Designing a minibinder against an Actinokineospora isochorismatase

This site asks a binder to cover exposed hydrophobic side chains while accommodating the charged groups among them. The target is an isochorismatase of siderophore biosynthesis from Actinokineospora, and the surface in question is mostly helical, with phenylalanine, leucine and valine lying beside acidic residues and glycines.

Target sequence: MTQPVADPYDMSAAAVLPERASSWSCRSDRALLLVHDLPAEIDTECAPLRDLAFNLDQLRETCHELGVPVARSSVRFEGGPGPGEHWLANLSADHFGGLRALLDSFGRDQLLLTGVRAHAACLMSAAGPALAGVQVFCVADAIVDRSLDEHRHSVRAAADHGATPITTGQVIGQLLGVLT

Starting minibinder, 76 residues: MDEEFEEEIRELIEELEAILEEEENEEIKKKLRVFLKFFKRARRYPSRYAEEEFALKKKEMREFFGLYEEEREEEE

Structure prediction before any mutation:
């Protein structure tokens, strides 16, 4: 018997942006999109996963059109990348070297964090030396956690540790060069 | 219930596709394609959240077309 990835909750209620510590904006020539721990097939009966899929399809499509690299990662899974995307196996708090190497290989210093339970990656990338000099953006309406309360906590914790909280709409607008 | 949302989106998509087919300005066509892709995505993943995002995107679209017409009138 499978357990759900998340309790039902509304993305609008979860993706409340805390106060930003910086005025950084993401740019199509600096950014890399990370999609963490996304199942190969999204269970659209799970409300937050359906809303995540809505936002991620837009983000991935925009990134592909603008030449922004897209990487997929997993904590424990040995899957592979989607078409035109990169794969980072075993991404965890202790294993950001592969992500740094990918950022360096594309000359990118902005990281857009999305996906399932991506808060640990957000938190550790913002606080740790492995991604020193990288501007980390937590895309608050493009993550999913176990519950509404954990989702809100994750966004707040990422911001408290130096990540820039942002929405999908703001990311799209900034990457395209328009105001949010 | 969802039938009203689906009907509205379907009609909007059909209208925009017709406009896109006749539009010759490449910058306008690019914007129309962005709006169309968004609306088609909202049909694919229907939810209360998607309905809220759809309403905001419709407003953005109407503002875009309103500003475009004003700029053309000022140039004439």
């Amino acid at each position: 018997m499978t357990q759900p990835v998340a309790d039902p909750y509304d993305m609008s209620a979860a993706a409340v942006l805390p106060e930003r510590a910086s005025s950084w904006s993401c740019r199509s020539d600096r950014a890399l999109l990370l999609v963490h721990d996304l199942p190969a097939e999204i269970d659209t009966e799970c409300a937050p996963l359906r809303d995540l899929a809505f936002n991620l399809d837009q983000l991935r499509e925009t990134c592909h059109e603008l030449g922004v690299p897209v990487a997929r990662s997993s904590v424990r899974f040995e899957g592979g990348p989607g078409p035109g995307e990169h794969w980072l196996a075993n991404l965890s708090a202790d294993h950001f070297g592969g992500l740094r190497a990918l950022l360096d290989s594309f000359g990118r210093d902005q990281l857009l964090l999305t996906g399932v339970r991506a808060h640990a990656a957000c938190l550790m990338s913002a606080a740790g030396p492995a991604l020193a000099g990288v501007q980390v953006f937590c895309v608050a309406d493009a993550i999913v956690d176990r519950s509404l309360d954990e989702h809100r906590h994750s966004v707040r914790a990422a911001a408290d540790h130096g990540a820039t909280p942002i929405t999908t709409g703001q990311v799209i607008g900034q990457l395209l060069g328009v105001l949010t | 219930m969802d039938e009203e949302f689906e009907e509205e989106i379907r009609e909007l998509i059909e209208e925009l596709e017709a406009i896109l087919e006749e539009e010759e300005n490449e910058e306008i066509k690019k914007k129309l394609r962005v709006f169309l892709k968004f609306f088609k995505r909202a049909r694919r993943y229907p939810s209360r959240y998607a309905e809220e995002e759809f309403a905001l995107k419709k407003k953005e679209m109407r503002e875009f077309f309103g500003l475009y017409e004003e700029e053309r009138e000022e140039e004439e």

Nothing here is measured in the lab; every structure and every outcome is a computed prediction.

At the start, binder helix 2 lays F38, R41 and A42 against target F54, while its K37, R41 and R44 form salt bridges along the target's acidic D57, E61 and E65. Binder Y45, in the following loop, and Y49 and E53, in helix 3, also gather around F54. Each round alters the parent, meaning the best design so far.

With F38Y in round 1, the modelled complex seems more loosely bound. The parent's F38 rests against target F54 and Q58, and the variant cannot be placed reliably. The added hydroxyl may be hard to accommodate there, but no dependable contacts confirm that. Phenylalanine stays.

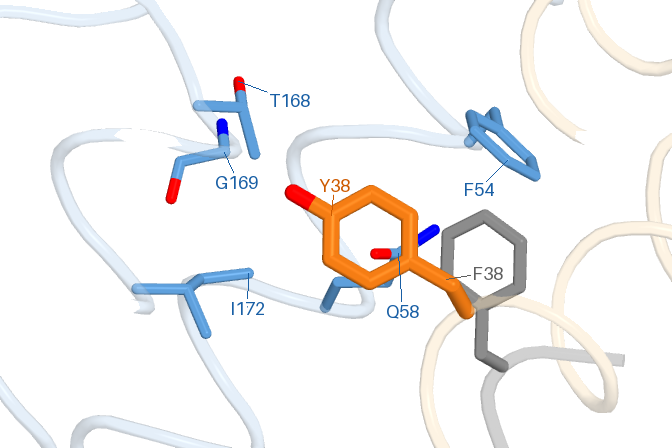
F38Y near target F54, Q58 and I172, with the old side chain gray, the new one orange and target residues blue. Dashes in these pictures mark polar contacts in a single prediction; a bond that most other predictions lack is treated as absent in the text.

Round 2 evaluates E60M, and this binder is predicted to bind more strongly than the parent. The glutamate, in helix 3, has no lasting partner, whereas methionine lies against target G169, G173 and V178. Glycines leave a shallow surface that plausibly suits a neutral chain better than a carboxylate. The binder also shifts: its K31 reaches target L176 and its R33 reaches target E65, while its F38 and A42 leave F54. E60M is carried forward.

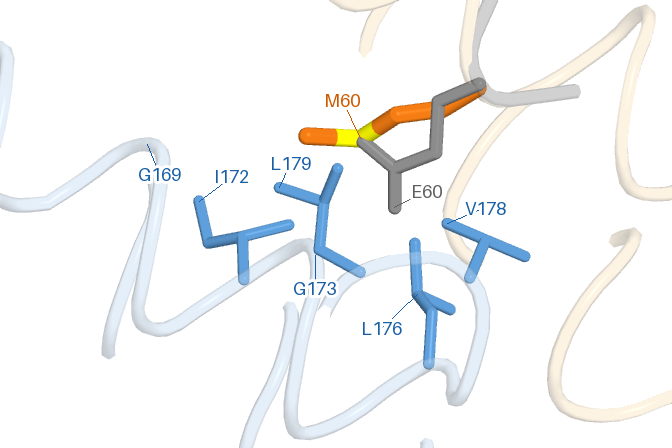
E60M beside target G169, G173 and V178, with the old binder superposed on the new pose.

Once V34L, K37D and M60Q are introduced in round 3, the predicted interaction weakens sharply, leaving no trustworthy pose. In the parent, helix 2 residue V34 nestles among target T62, E65, L66 and L176, and K37 pairs with E65. Leucine could crowd that niche, aspartate could repel E65, and glutamine could disturb the methionine's packing, but these effects cannot be separated.

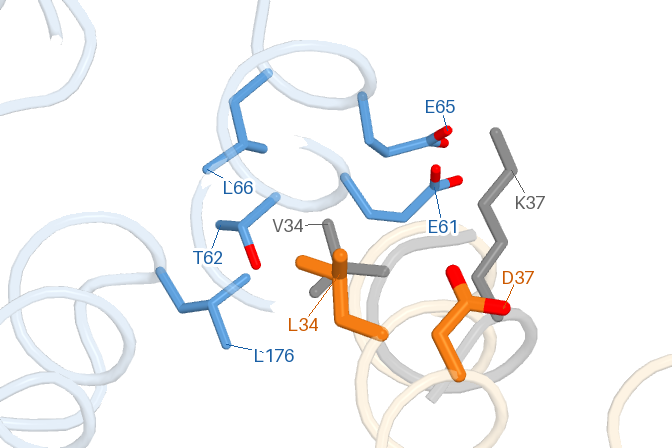
V34L and K37D among target E61, T62, E65, L66 and L176.

With E53L in round 4, the computed complex seems less tightly bound. Binder E53 only grazes target F54 and Q58, and leucine finds no steady partner. The binder shifts, and its K57 loses a hydrogen bond to target Q58 and its contact with I172. The cost may therefore lie in how helix 3 is seated.

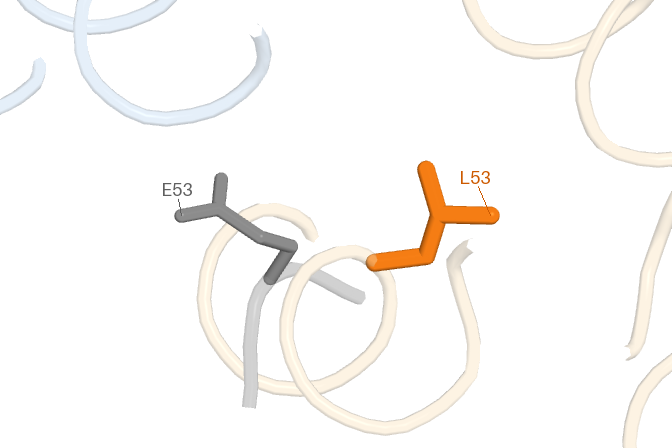
E53L, with the old binder superposed on the new pose and no target residue near enough to draw.

Round 5 tests R41V, R48I and M60W, and this binder is expected to bind more weakly than the parent. Its placement is uncertain. Valine cannot keep the salt bridges from R41 to target D57 and E61, and tryptophan may be too bulky where methionine lies, while R48, in helix 3, has no stable contact to lose. No single substitution can be blamed.

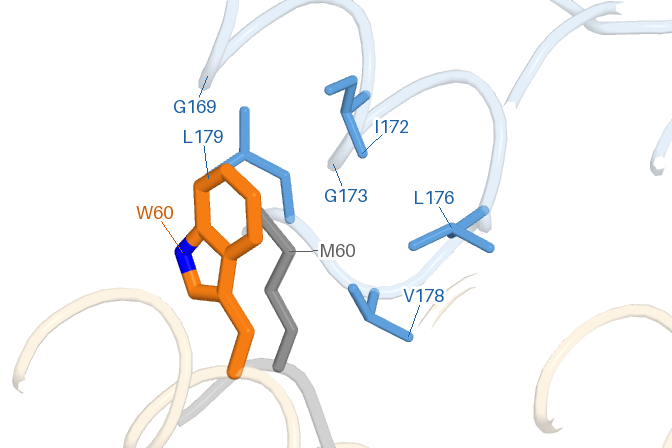
M60W beside target G169, I172, G173 and V178.

Once R41Q is introduced in round 6, the predicted interaction persists essentially unaltered. Glutamine gives up the salt bridges to target D57 and E61 but hydrogen bonds to the backbone of D57 and Q58, and binder K37 picks up E61. That exchange suggests the charge at position 41 is replaceable. The parent is retained.

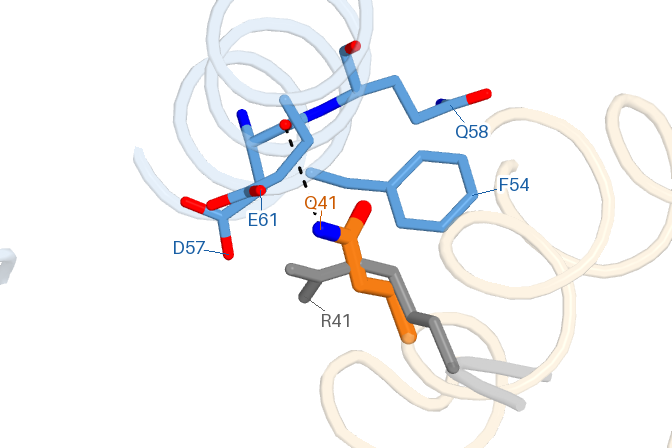
R41Q near target F54, D57, Q58 and E61.

With R33Y, M60V and F64Y in round 7, the modelled complex seems far more loosely bound, and its geometry is unreliable. The parent's R33 forms a salt bridge from helix 2 to target E65, and its M60 and F64 both touch target V178 from helix 3. The lost charge, the shorter reach of valine and a hydroxyl near nonpolar V178 could each contribute.

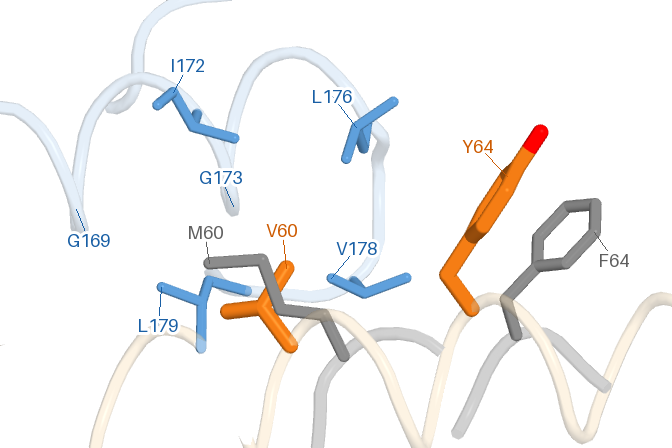
M60V and F64Y near target G169, G173 and V178.

Round 8 evaluates V34K, and this binder is predicted to bind much more weakly than the parent. No convincing pose emerges. Valine fits among target T62, E65, L66 and L176, and a long, charged lysine probably cannot occupy that partly nonpolar niche, even with a glutamate alongside. Here the loss traces to position 34 alone.

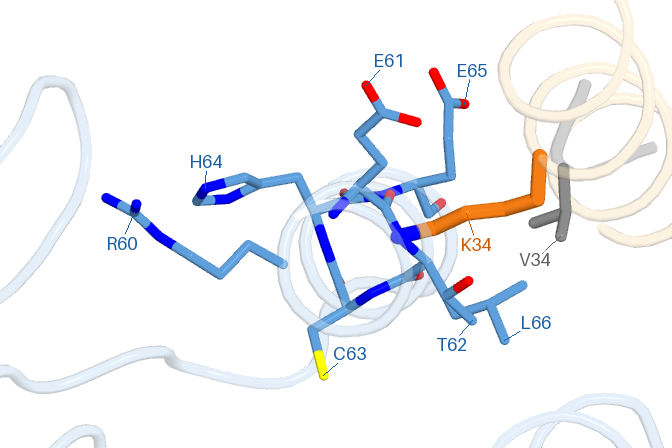
V34K near target T62, E65 and L66, with the variant superposed on the parent's pose.

Once K37I, R48I and Y49F are introduced in round 9, the computed interaction stays about the same. Binder I37 replaces the salt bridge to target E65 with packing against E61 and E65. Binder I48 gains contact with target F54, and F49 keeps the tyrosine's contact there. New packing may offset the lost ion pair, and the parent stands.

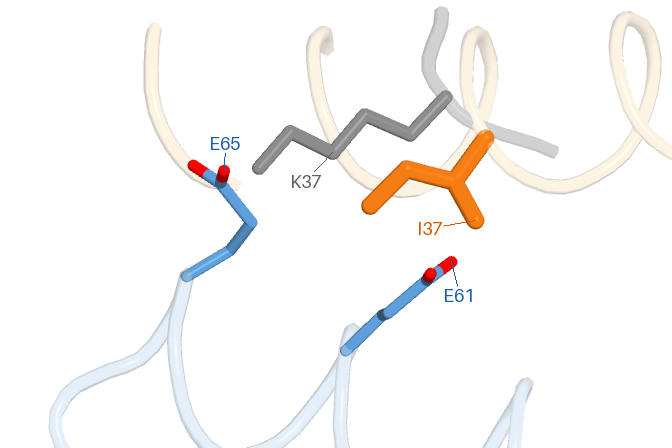
K37I beside target E61 and E65.

With K30I, R33M and Y49V in round 10, the predicted complex seems more loosely bound. In helix 2, K30 only brushes target E65 and L66, and isoleucine settles against E65, but M33 loses the arginine's salt bridge to that residue. Binder V49 still touches target F54, while V34 slips off target L66. Either loss might matter, though neither is isolated.

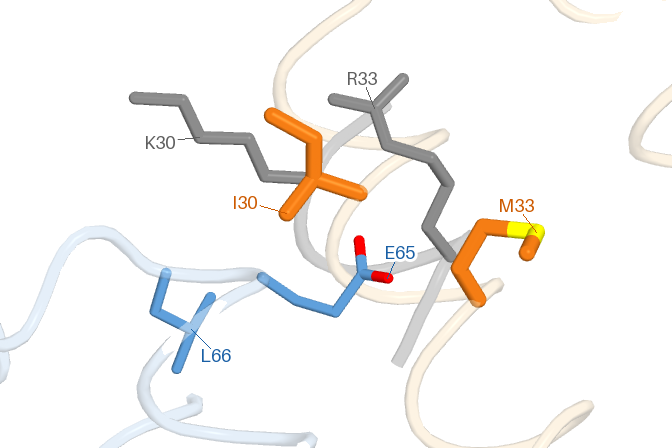
K30I and R33M beside target E65 and L66.

Round 11 tests M60N, and this binder is expected to bind about as strongly as the parent. Asparagine keeps the contact with target V178 but leaves G169 and G173, and binder R48 gains a salt bridge to target D51. Since a small polar residue serves, the gain from E60M may owe more to removing the charge and reaching V178 than to hydrophobicity. Methionine stays.

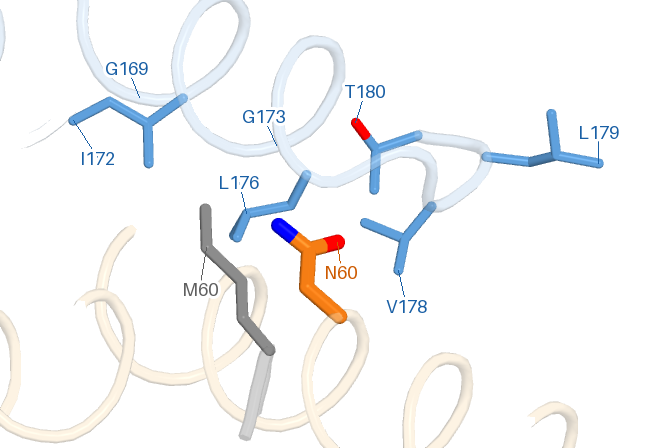
M60N near target G169, G173 and V178.

Once K37R, A42V and K59E are introduced in round 12, the predicted interaction strengthens. Arginine keeps the salt bridge to target E65 and also lies against E61, as its longer side chain allows. Neither binder position 42 in helix 2 nor 59 in helix 3 holds a contact before or after. K37R is the visible candidate, but indirect effects of the others remain possible, and all three are carried forward.

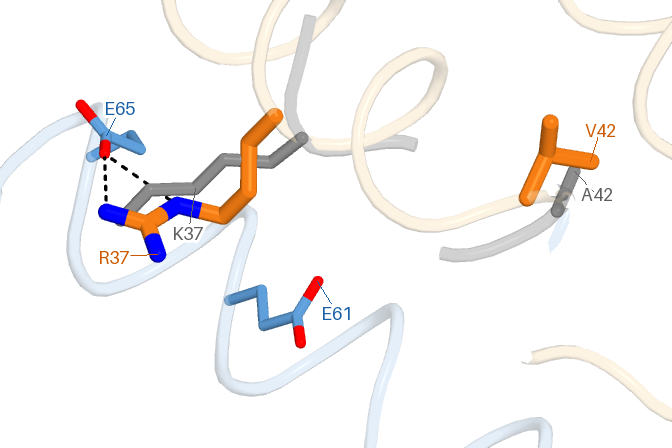
K37R and A42V with target E61 and E65.

With R48D, E63W and L67V in round 13, the modelled complex seems much more loosely bound and has no dependable pose. The parent's R48 sits close to the like charge of target R50, so aspartate might look helpful. However, E63 and L67, farther along helix 3, both touch target V178, and enlarging one while shortening the other may spoil that fit. The charge reversal cannot be judged separately.

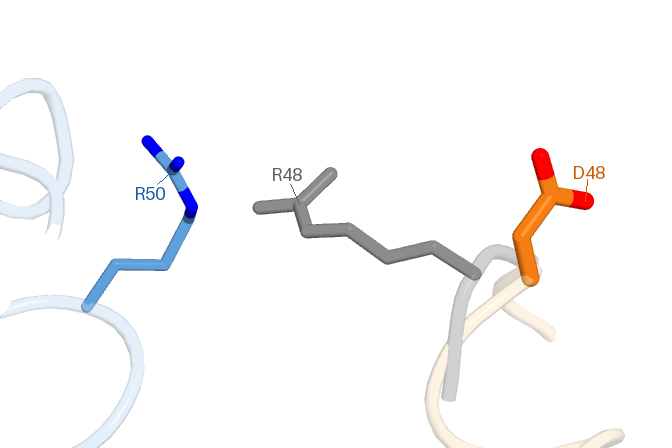
R48D near target R50, with the variant superposed on the parent's pose.

Round 14 evaluates R41D, Y45H and Y68I, and this binder is predicted to bind more strongly than the parent. Binder position 41 loses its salt bridge to target E61, position 45 leaves target F54, and position 68, in helix 3, remains out of contact. Binder R48 does trade its proximity to target R50 for a salt bridge with D57, which may help, but the substituted residues' own contacts do not explain the gain. All three join the parent.

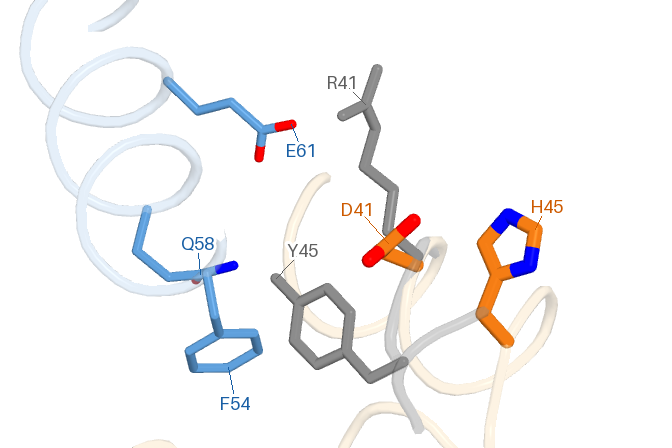
R41D and Y45H near target F54, Q58 and E61.

Once V34I, R44G and G66R are introduced in round 15, the computed interaction weakens greatly. Isoleucine touches the same target residues as valine, and binder positions 44 and 66 make no steady contact either way. Yet the binder shifts, losing the salt bridges from its R37 to target E65 and its R48 to target D57. Extra bulk at 34 could displace it, or glycine could loosen helix 2; the contacts do not decide.

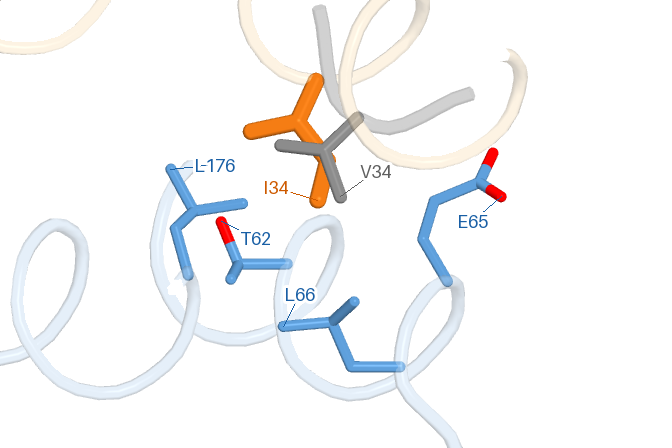
V34I among target T62, E65, L66 and L176.

With Y49M in round 16, the predicted complex seems more tightly bound. Tyrosine leans on target F54 and hydrogen bonds to Q58, whereas methionine stretches across target R50, D51 and F54. Binder E53 now packs against Q58 and binder K57 hydrogen bonds to it. The flexible side chain may follow this surface better while leaving Q58 to other partners. Y49M is carried forward.

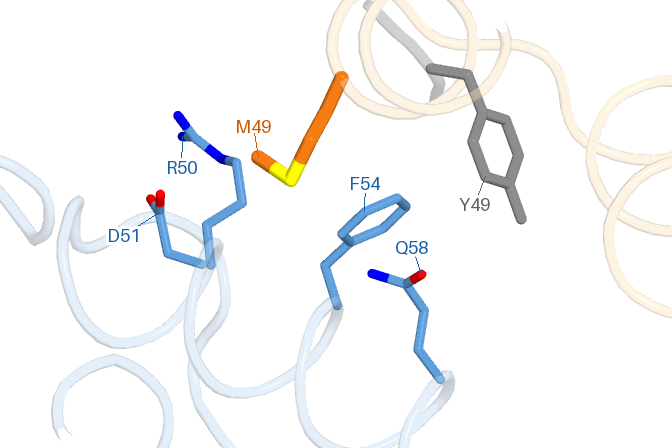
Y49M beside target R50, D51, F54 and Q58.

Round 17 tests F38Y, P46K and M49Y, and this binder is expected to bind far more weakly than the parent. Binder Y38 adds target F54 to its contact with Q58, and loop position 46 stays clear of the target. The restored Y49 keeps target D51 and hydrogen bonds to D141, but leaves R50 and F54. Both tyrosines are disfavored in earlier single comparisons, and losing proline may slacken the loop, though their shares are unknown.

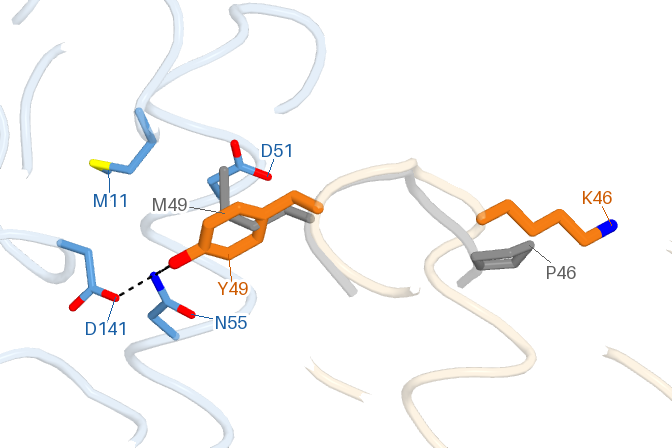
M49Y and P46K near target M11, D51, N55 and D141, with the old binder superposed on the new pose.

The best design is the one from round 16, predicted to bind far more strongly than the start, with a confidently modelled interface. It carries K37R, R41D, A42V, Y45H, Y49M, K59E, E60M and Y68I.

Final sequence: MDEEFEEEIRELIEELEAILEEEENEEIKKKLRVFLRFFKDVRRHPSRMAEEEFALKKEMMREFFGLIEEEREEEE

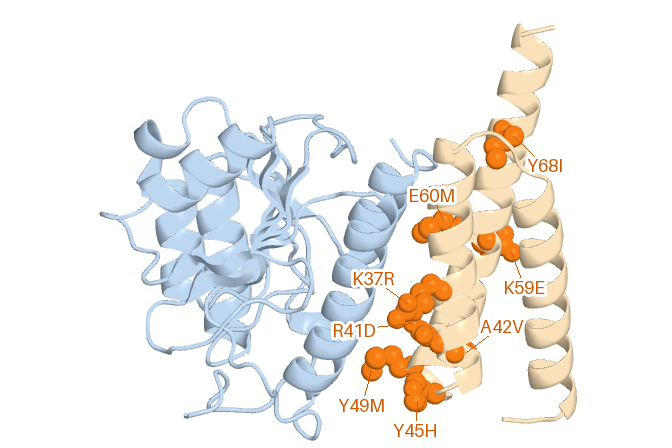
The final complex, with the target pale blue, the binder pale orange and side chains that differ from the start as orange spheres.

The predictions favor a binder that engages this target with two helices. On helix 2, they favor a compact valine at 34 among target T62, E65, L66 and L176, with binder K31 and F35 also covering L176, and phenylalanine at 38 against target Q58. Arginines at 33 and 37 suit target E65 and E61, although isoleucine at 37 is tolerated in combination, and position 41 needs no positive charge.

On helix 3, they favor methionine over tyrosine at 49, across target R50, D51 and F54, and the polar E53 and K57 beside target Q58. Position 60 does best with methionine or asparagine, uncharged residues that reach target V178, where the binder's nonpolar F64 and L67 also rest. The clearest things to avoid are lysine at 34, tyrosine at 38, leucine at 53 and glutamate at 60. Larger hydrophobic residues at 34, an acid at 37 and wholesale reshaping around target V178 also look unfavorable, but only on the evidence of combined substitutions.